# Recognition of SdhE by a nanobody

The surface covered by this nanobody on SdhE, a bacterial FAD assembly factor, combined helices, a proline-rich loop and part of the C-terminal tail. Hydrophobic side chains lay there among aspartates and arginines. Every structure and every statement about binding here was computed, not measured.

Target sequence: MATYDRPGGVEDPLAEQRKRLRFRSWHRGTKEINHLLGTFADDWIERLDAGQLARYEALLENSDPDLYDWITARAPPPSEFDDLLVLMRSVQGKPVTT

Starting nanobody: QVQLQESGGGLVQAGGSLRLSCAASGRTFSITLMGWYRQAPGKERELVATILRNGAANYADSVRGRFTIARDNAKNTVYLQMNSLNPEDTAVYYCNAAYLDRETYEVIAYWGQGTQVTVSS

Backbone model:
Amino acid sequence: MATYDRPGGVEDPLAEQRKRLRFRSWHRGTKEINHLLGTFADDWIERLDAGQLARYEALLENSDPDLYDWITARAPPPSEFDDLLVLMRSVQGKPVTT
Amino acid sequence: QVQLQESGGGLVQAGGSLRLSCAASGRTFSITLMGWYRQAPGKERELVATILRNGAANYADSVRGRFTIARDNAKNTVYLQMNSLNPEDTAVYYCNAAYLDRETYEVIAYWGQGTQVTVSS
């Protein structure tokens, strides 16, 4: 079973990708998108595995209007991002309700 | 619909341990995120721990290093191992499960009934 935790003292081979994606999350075109993506990255970028990071990187290649629509439930995201979108909404400071 | 069944709460002495379980049933194939929240008397419900289907997990700072969340996807069950408990951990603990509804584009969440954890000094 793969573990999420890295051993102490071992370089993270994904460290540069995590740093780059965190920076990109905070430096989009609008204040709203910066906050939505940036707070998510602050909480989770260190926790995502290689596959999740690759999908997050692909997510960030989409336009700010598309991202805003997906995050605010105005349109469905491509299904490959469902787990990331669920997670992003949980970070916005509220438990998800039925 | 998804139903969540919690178990494992109770009374424990400070420094002790408990393990909470939450089994999901129903249309569970779409659940992407499970987690635990807690609510102490007079306080707002707060996140304790969350876990994705692939095991990636995150914790509130107050429990990091003491609590461990784990997920058994074959059983659709999430666990919270709580070690080194102290009286501030006293709360009702709620299991949560969430997924994206592709018909409404909304995140849909289900909650358990809550299980009381009481840590005596």

Residues are numbered sequentially along each chain, without an antibody numbering scheme. All changes were in the binder, and each variant was made from and compared with the parent, the best design up to that point.

## 1. E106L and V107T

Computed against the starting design, E106L with V107T was strongly positive for binding. In CDR3, Val107 had rested against target Val86 and Arg89. Threonine, similar in shape but bearing a hydroxyl, hydrogen-bonded to Arg89 and touched target Val96. Position 106 only grazed target Ala73 and Arg89 as either residue, while binder Leu52 gained contact with target Trp44. The new hydrogen bond plausibly helped, although neither change was tested alone. This variant became the parent.

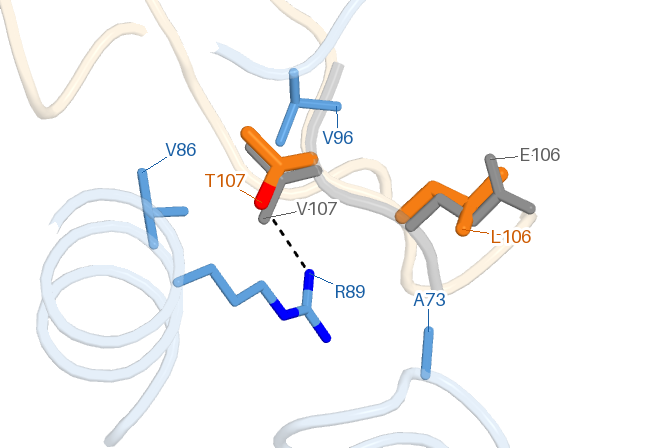
V107T and E106L near target Ala73, Val86, Arg89 and Val96, with old side chains gray, new ones orange and target residues blue. The close-ups each come from a single predicted structure, whose polar contacts are dashed; the description keeps to bonds found in a majority of the models.

## 2. T32S and Y105W

For T32S with Y105W, the predicted outcome was a gain of affinity. Tyr105 in CDR3 had lain along the target loop from Ala73 to Pro76. Tryptophan extended that contact to Pro77, hydrogen-bonded to the Ala73 backbone and kept the main-chain bond to target Arg89. An indole suits such a loop, offering a broad face to prolines and an NH to a carbonyl. In CDR1, Ser32 touched target Asp83 as threonine had. Both changes were carried forward into the new parent.

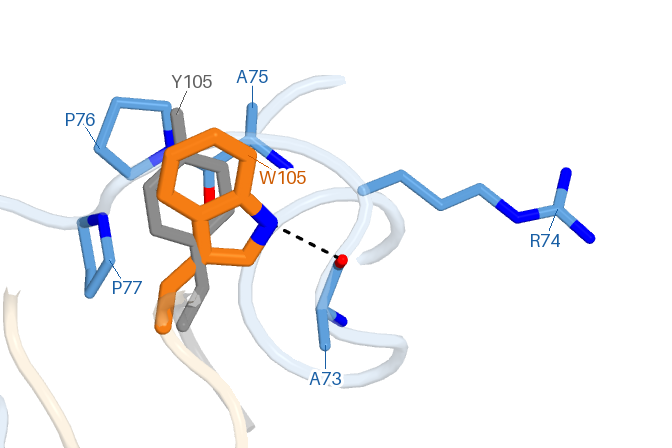
Y105W beside the target loop from Ala73 to Pro77.

## 3. N58A and T107V

N58A with T107V was predicted to impair binding severely. Asn58 in CDR2 had hydrogen-bonded to target Arg47 and the Asp43 backbone, whereas alanine merely touched target Trp44. Val107 exchanged the hydrogen bond to target Arg89 for nonpolar contact. Polar links were thus lost from both loops, and a new backbone bond from binder Ala57 to Arg47 apparently could not compensate. The parent was retained.

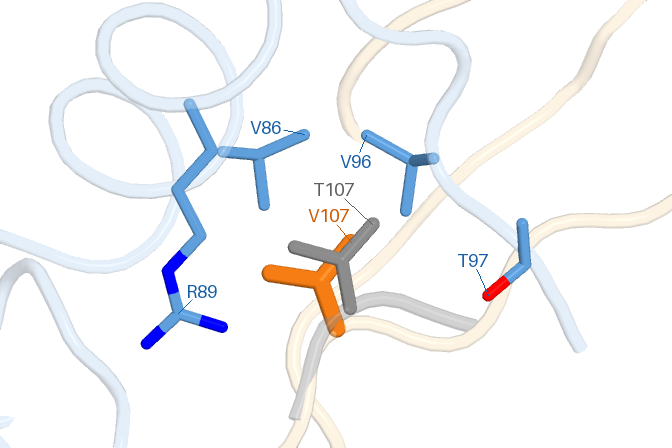
T107V among target Val86, Arg89, Val96 and Thr97.

## 4. S32N and A57Y

The S32N, A57Y variant was predicted to bind less avidly than the parent. Asn32 kept the contact with target Asp83 and reached Val86. In CDR2, Ala57 had only brushed target Trp44 and Arg47, and Tyr57 bonded to Arg47 through its backbone, which requires no aromatic ring. The contacts did not explain the decline, and neither change was kept.

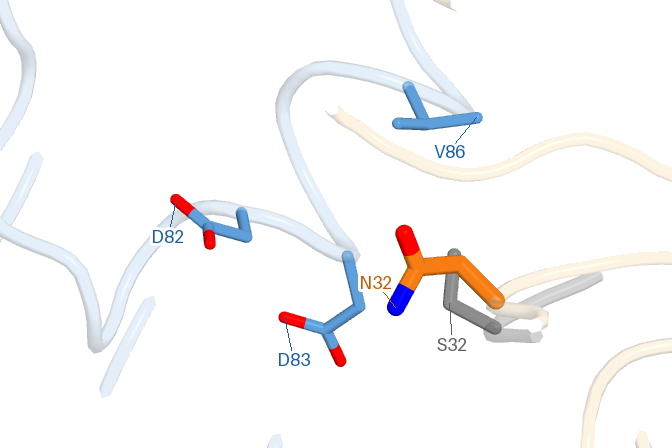
S32N near target Asp82, Asp83 and Val86.

## 5. L52F and N58F

In the modelled complex, L52F with N58F was strongly affinity-reducing. Binder Leu52 in CDR2 had spanned target Trp44 and Leu87; phenylalanine kept Leu87 but traded Trp44 for target Gln52. Phe58 lay against target Trp44 and Arg47, yet its ring could not reproduce the amide's hydrogen bonds. Either loss may have contributed, and the parent stood.

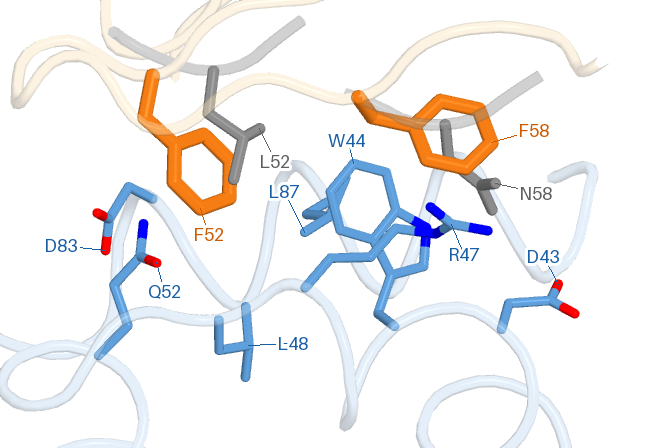
L52F and N58F with target Asp43, Trp44, Arg47, Gln52 and Leu87.

## 6. G55L and Y99F

G55L with Y99F was computed to be negative for binding. Position 55 in CDR2 made no lasting target contact as either residue, and position 99 in CDR3 stayed at the fringe of target Val86. The contacts offered no explanation, although replacing glycine can strain a turn. The variant was set aside.

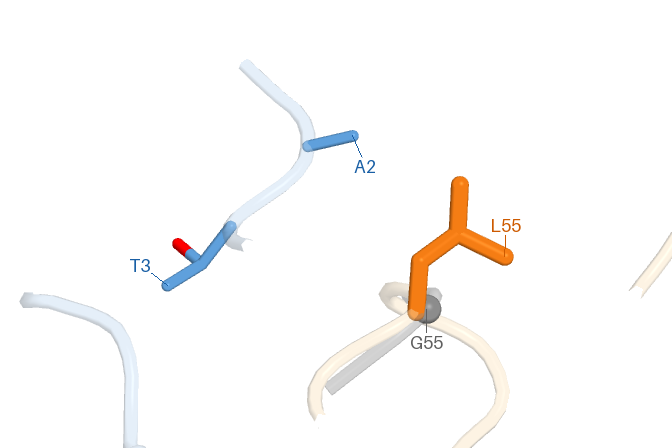
G55L with target Ala2 and Thr3.

## 7. N58Y and I108T

The prediction for N58Y with I108T was a large loss of affinity. Tyr58 touched target Asp43 and Trp44 but, despite its hydroxyl, lost the hydrogen bonds of asparagine. Binder residues 56 and 57 engaged target Arg47 instead. In CDR3, Thr108 gave up only a marginal contact with target Thr98, making position 58 the likelier cause. Neither change was adopted.

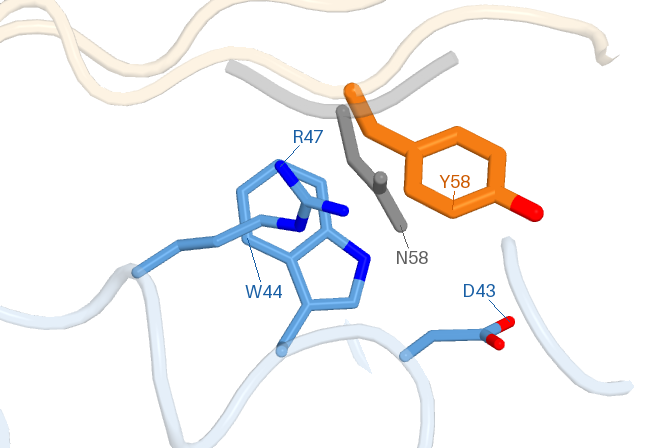
N58Y beside target Asp43, Trp44 and Arg47.

## 8. W105F and T107V

W105F with T107V was expected to weaken binding greatly. Phe105 kept its main-chain bond to target Arg89, but covered only Ala75 and Pro76 of the target loop and had no NH for the Ala73 backbone. Val107 again lost the hydrogen bond to Arg89. Both replacements were hydrophobic, suggesting that this region also needed well-placed polar groups. The parent was kept.

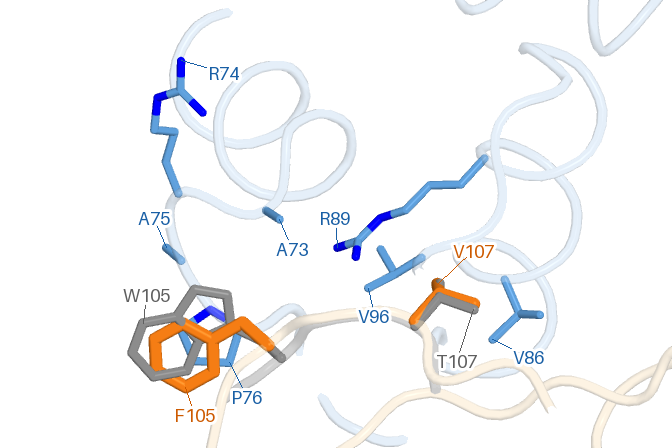
W105F and T107V with target Ala73 to Pro76, Val86, Arg89 and Val96.

## 9. S32H and R102Y

The S32H, R102Y variant was expected to bind far less avidly than the parent. Arg102 in CDR3 had formed a salt bridge with target Asp82, bonded to the Pro77 backbone and rested against Ser79. Tyrosine offered only a neutral hydrogen bond to Asp82. His32 spread onto target Asp82 and Val86, apparently without making up for the lost charge pair. The variant was discarded.

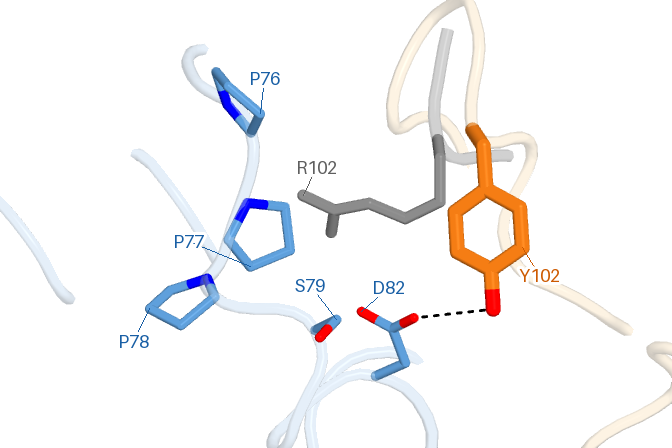
R102Y beside target Pro76 to Ser79 and Asp82.

## 10. N54R and N58M

N54R with N58M was a strongly affinity-reducing pair in the computed complex. Asn54 in CDR2 had hydrogen-bonded to target Asp49 and Gln52. Arginine, though opposite in charge to Asp49, found no stable partner, perhaps because it was too long. Met58 preserved contact with target Trp44 and Arg47 without the hydrogen bonds. The parent remained.

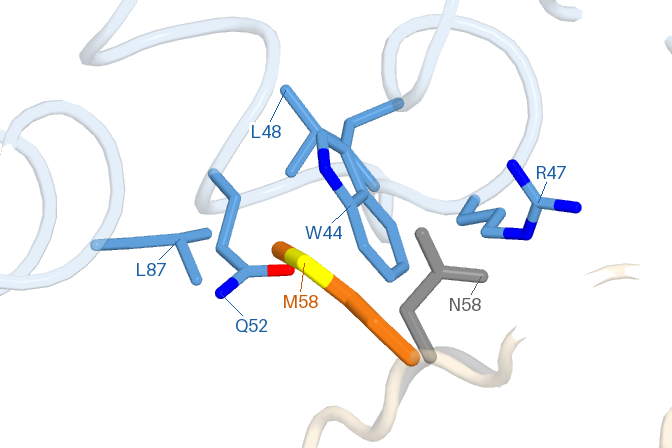
N58M near target Trp44, Arg47 and Leu48, with the old binder laid onto the new pose.

## 11. L100I and T107R

Relative to the parent, L100I with T107R was computed to be strongly negative for binding. Leu100 in CDR3 had nestled against target Asp82 and Leu85, but the variant could not be placed reliably, so its contacts were unknown. A long cation replacing the threonine beside target Arg89 might have brought both crowding and repulsion. Neither change was kept.

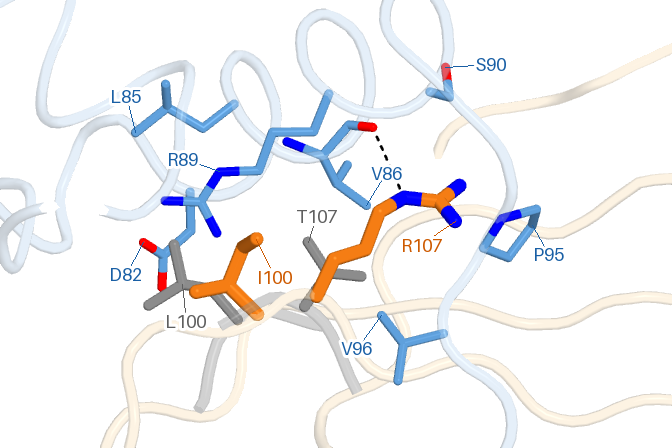
T107R and L100I with target Asp82, Leu85, Val86, Arg89 and Val96.

## 12. G55Y and L100I

For G55Y with L100I, a loss of affinity was predicted. Ile100 kept target Asp82 but exchanged Leu85 for Val86 and Arg89, perhaps because it branches nearer the backbone. Tyr55 reached the target's N-terminus, touching Ala2 and Thr3 and pairing backbones with Tyr4, though such a chain end may be mobile. Binder Leu52 also lost target Trp44. The parent stood, but Ile100 had proved compatible with a defined pose, casting suspicion on Arg107 in variant 11.

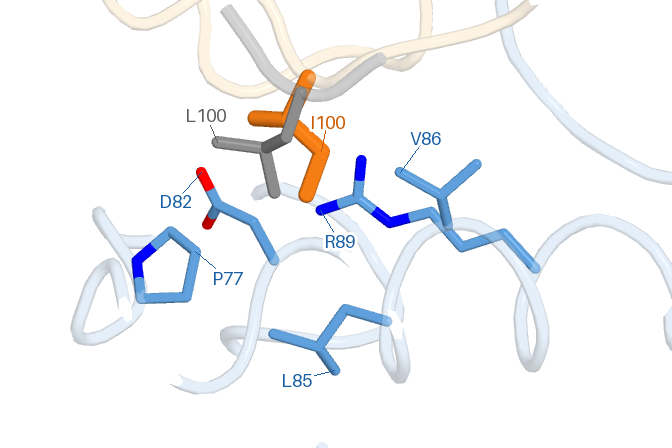
L100I among target Pro77, Asp82, Leu85, Val86 and Arg89.

## 13. T107R and A109M

T107R with A109M was predicted to impair binding severely. Again no trustworthy pose emerged. Ala109 in CDR3 had only skimmed target Thr98, whereas Thr107 had bonded to target Arg89. Arginine at 107 was common to both poorly placed variants, strengthening the inference that it did not fit. This variant was dropped.

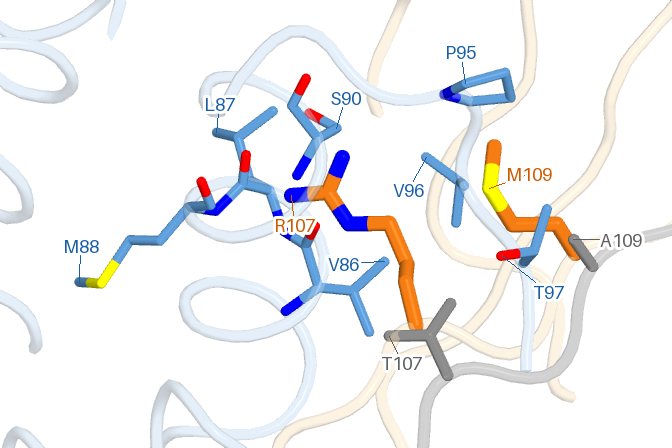
T107R and A109M near target Val86, Ser90 and Pro95 to Thr97, with the variant laid onto the parent's pose.

## 14. L52M and L100S

The L52M, L100S variant was predicted to bind much less avidly than the parent. Binder Met52 preserved the contacts with target Trp44 and Leu87 and added target Gln52. Ser100 still touched target Asp82 but no longer reached Leu85. That lost hydrophobic contact was the more evident defect, although the flexibility of methionine may also have cost something. The parent was retained.

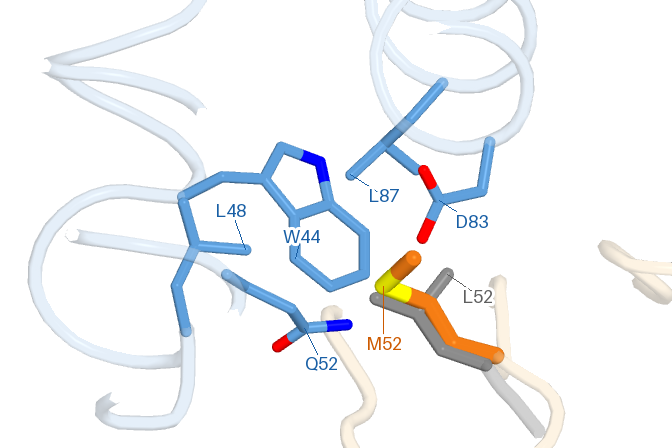
L52M among target Trp44, Leu48, Gln52 and Leu87.

## 15. S32R and T50I

In the modelled complex, S32R with T50I was affinity-reducing. Arg32 formed a salt bridge with target Asp82 and touched Asp83 and Val86, while Ile50 in CDR2 met target Trp44 as threonine had. No lost contact accounted for the result, though Arg32 may have competed with binder Arg102 for the same carboxylate. Neither change was adopted.

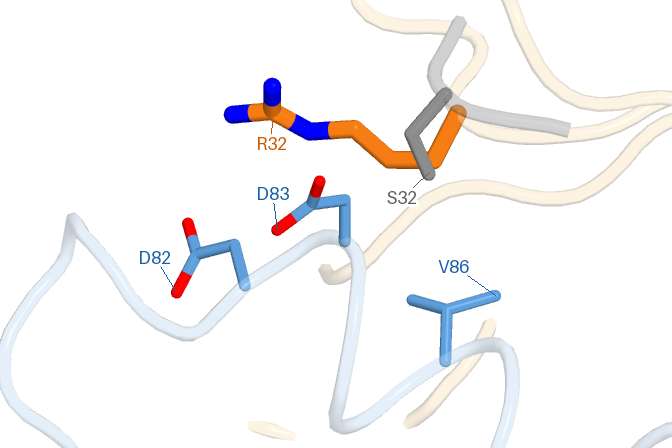
S32R beside target Asp82, Asp83 and Val86.

## 16. A56D and T107H

A56D with T107H was computed to be strongly negative for binding. The placement of the binder became too uncertain to assign contacts. Ala56 in CDR2 had been peripheral to target Trp44 and Arg47. Histidine, like arginine, may have been too bulky for position 107, although an effect of the new charge at 56 could not be excluded. The parent was unchanged.

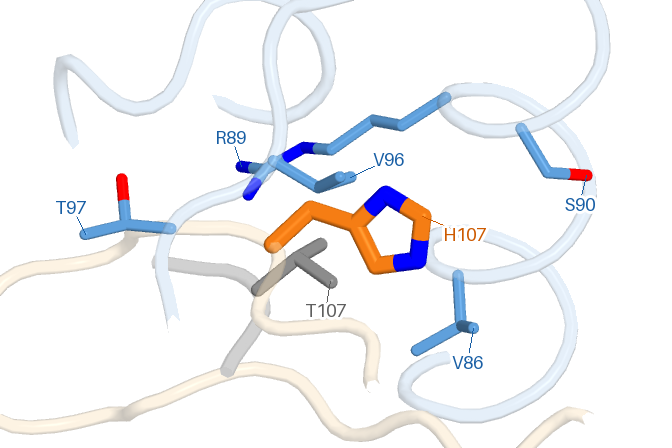
T107H with target Val86, Arg89, Ser90 and Val96.

## 17. R102M and W105R

For R102M with W105R, the predicted outcome was a steep loss of affinity. No dependable pose was found. Methionine could not supply the salt bridge to target Asp82, and arginine lacked the broad ring that had covered the target's proline-rich loop. Removing both features plausibly left CDR3 unanchored, and the variant was set aside.

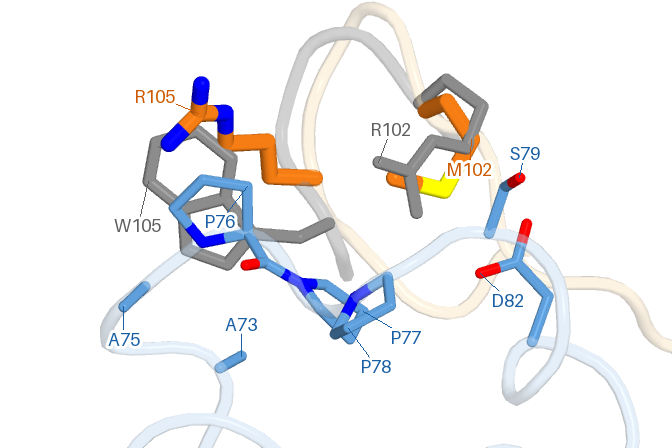
W105R and R102M near target Ala73, Pro76, Pro77 and Asp82, with the variant laid onto the parent's pose.

## 18. R102K and I108F

R102K with I108F was expected to impair binding. Lys102 retained the salt bridge to target Asp82 but lost Ser79 and the bond to the Pro77 backbone, while Phe108 gained contact with target Thr97. The decline was milder than in the variants with a neutral residue at 102, suggesting that charge supplied part of arginine's value and its forked guanidinium the rest. The parent was kept.

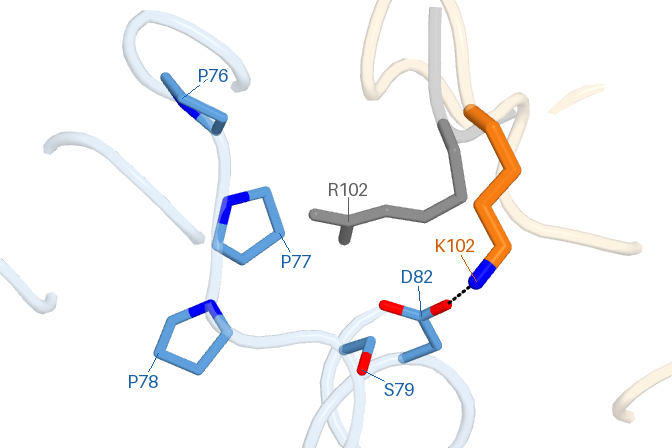
R102K beside target Pro77, Ser79 and Asp82.

## 19. N54Y and A56I

The N54Y, A56I variant was expected to bind far less avidly than the parent. Tyr54 abandoned the hydrogen bonds to target Asp49 and Gln52 for one to Asp83, and Ile56 settled against target Leu48, Asp49 and Gln52. Binder Arg53 gained a salt bridge with Asp83, but binder Thr50 and Leu52 lost target Trp44, and binder Asn58 lost its bond to the Asp43 backbone. The added bulk seemed to have displaced CDR2, and neither change was kept.

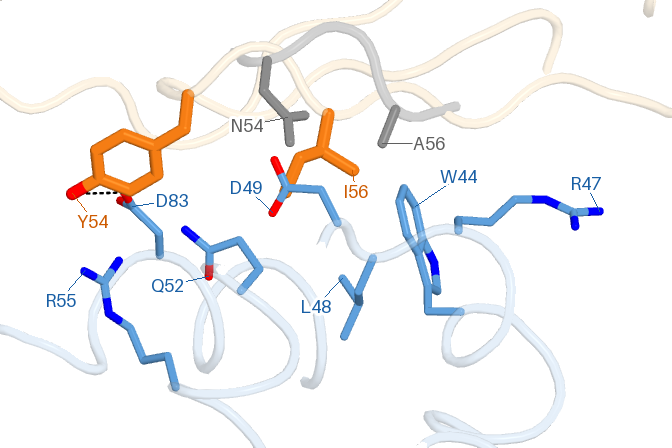
A56I and N54Y with target Trp44, Leu48, Asp49, Gln52 and Asp83.

## The resulting design

The best design was variant 2, carrying T32S, Y105W, E106L and V107T. Its interface was modelled with confidence, and it was predicted to bind far better than the starting nanobody.

Final sequence: QVQLQESGGGLVQAGGSLRLSCAASGRTFSISLMGWYRQAPGKERELVATILRNGAANYADSVRGRFTIARDNAKNTVYLQMNSLNPEDTAVYYCNAAYLDRETWLTIAYWGQGTQVTVSS

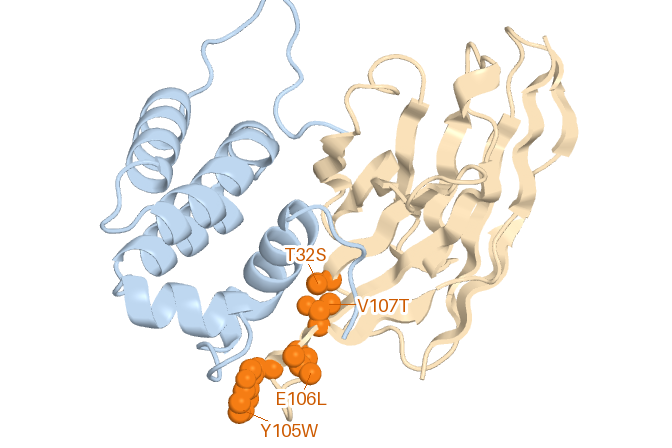
The whole final complex, with the target pale blue, the binder pale orange and side chains that differ from the start as orange spheres.

## What SdhE asked of a binder

In CDR3, the predictions favored tryptophan at 105 across the target's Ala73 to Pro77 loop, arginine at 102 linking Asp82 to the Pro77 backbone, and leucine at 100 against Leu85. Position 107 appeared to need a small hydroxyl-bearing side chain for target Arg89.

In CDR2, they favored asparagines at 54 and 58, the former bonding to target Asp49 and Gln52, the latter to Arg47 and the Asp43 backbone. Binder Leu33, Thr50 and Leu52 covered the hydrophobic patch of target Trp44, Val86 and Leu87, with a small serine at 32 beside Asp83.

The predictions disfavored bulk at 107, larger residues at 32 or in place of Gly55, and any exchange of the CDR2 amides for hydrophobic or longer side chains. Because changes came in pairs, these preferences remain inferences, but new peripheral contacts never made up for a lost hydrogen bond or salt bridge at these anchors.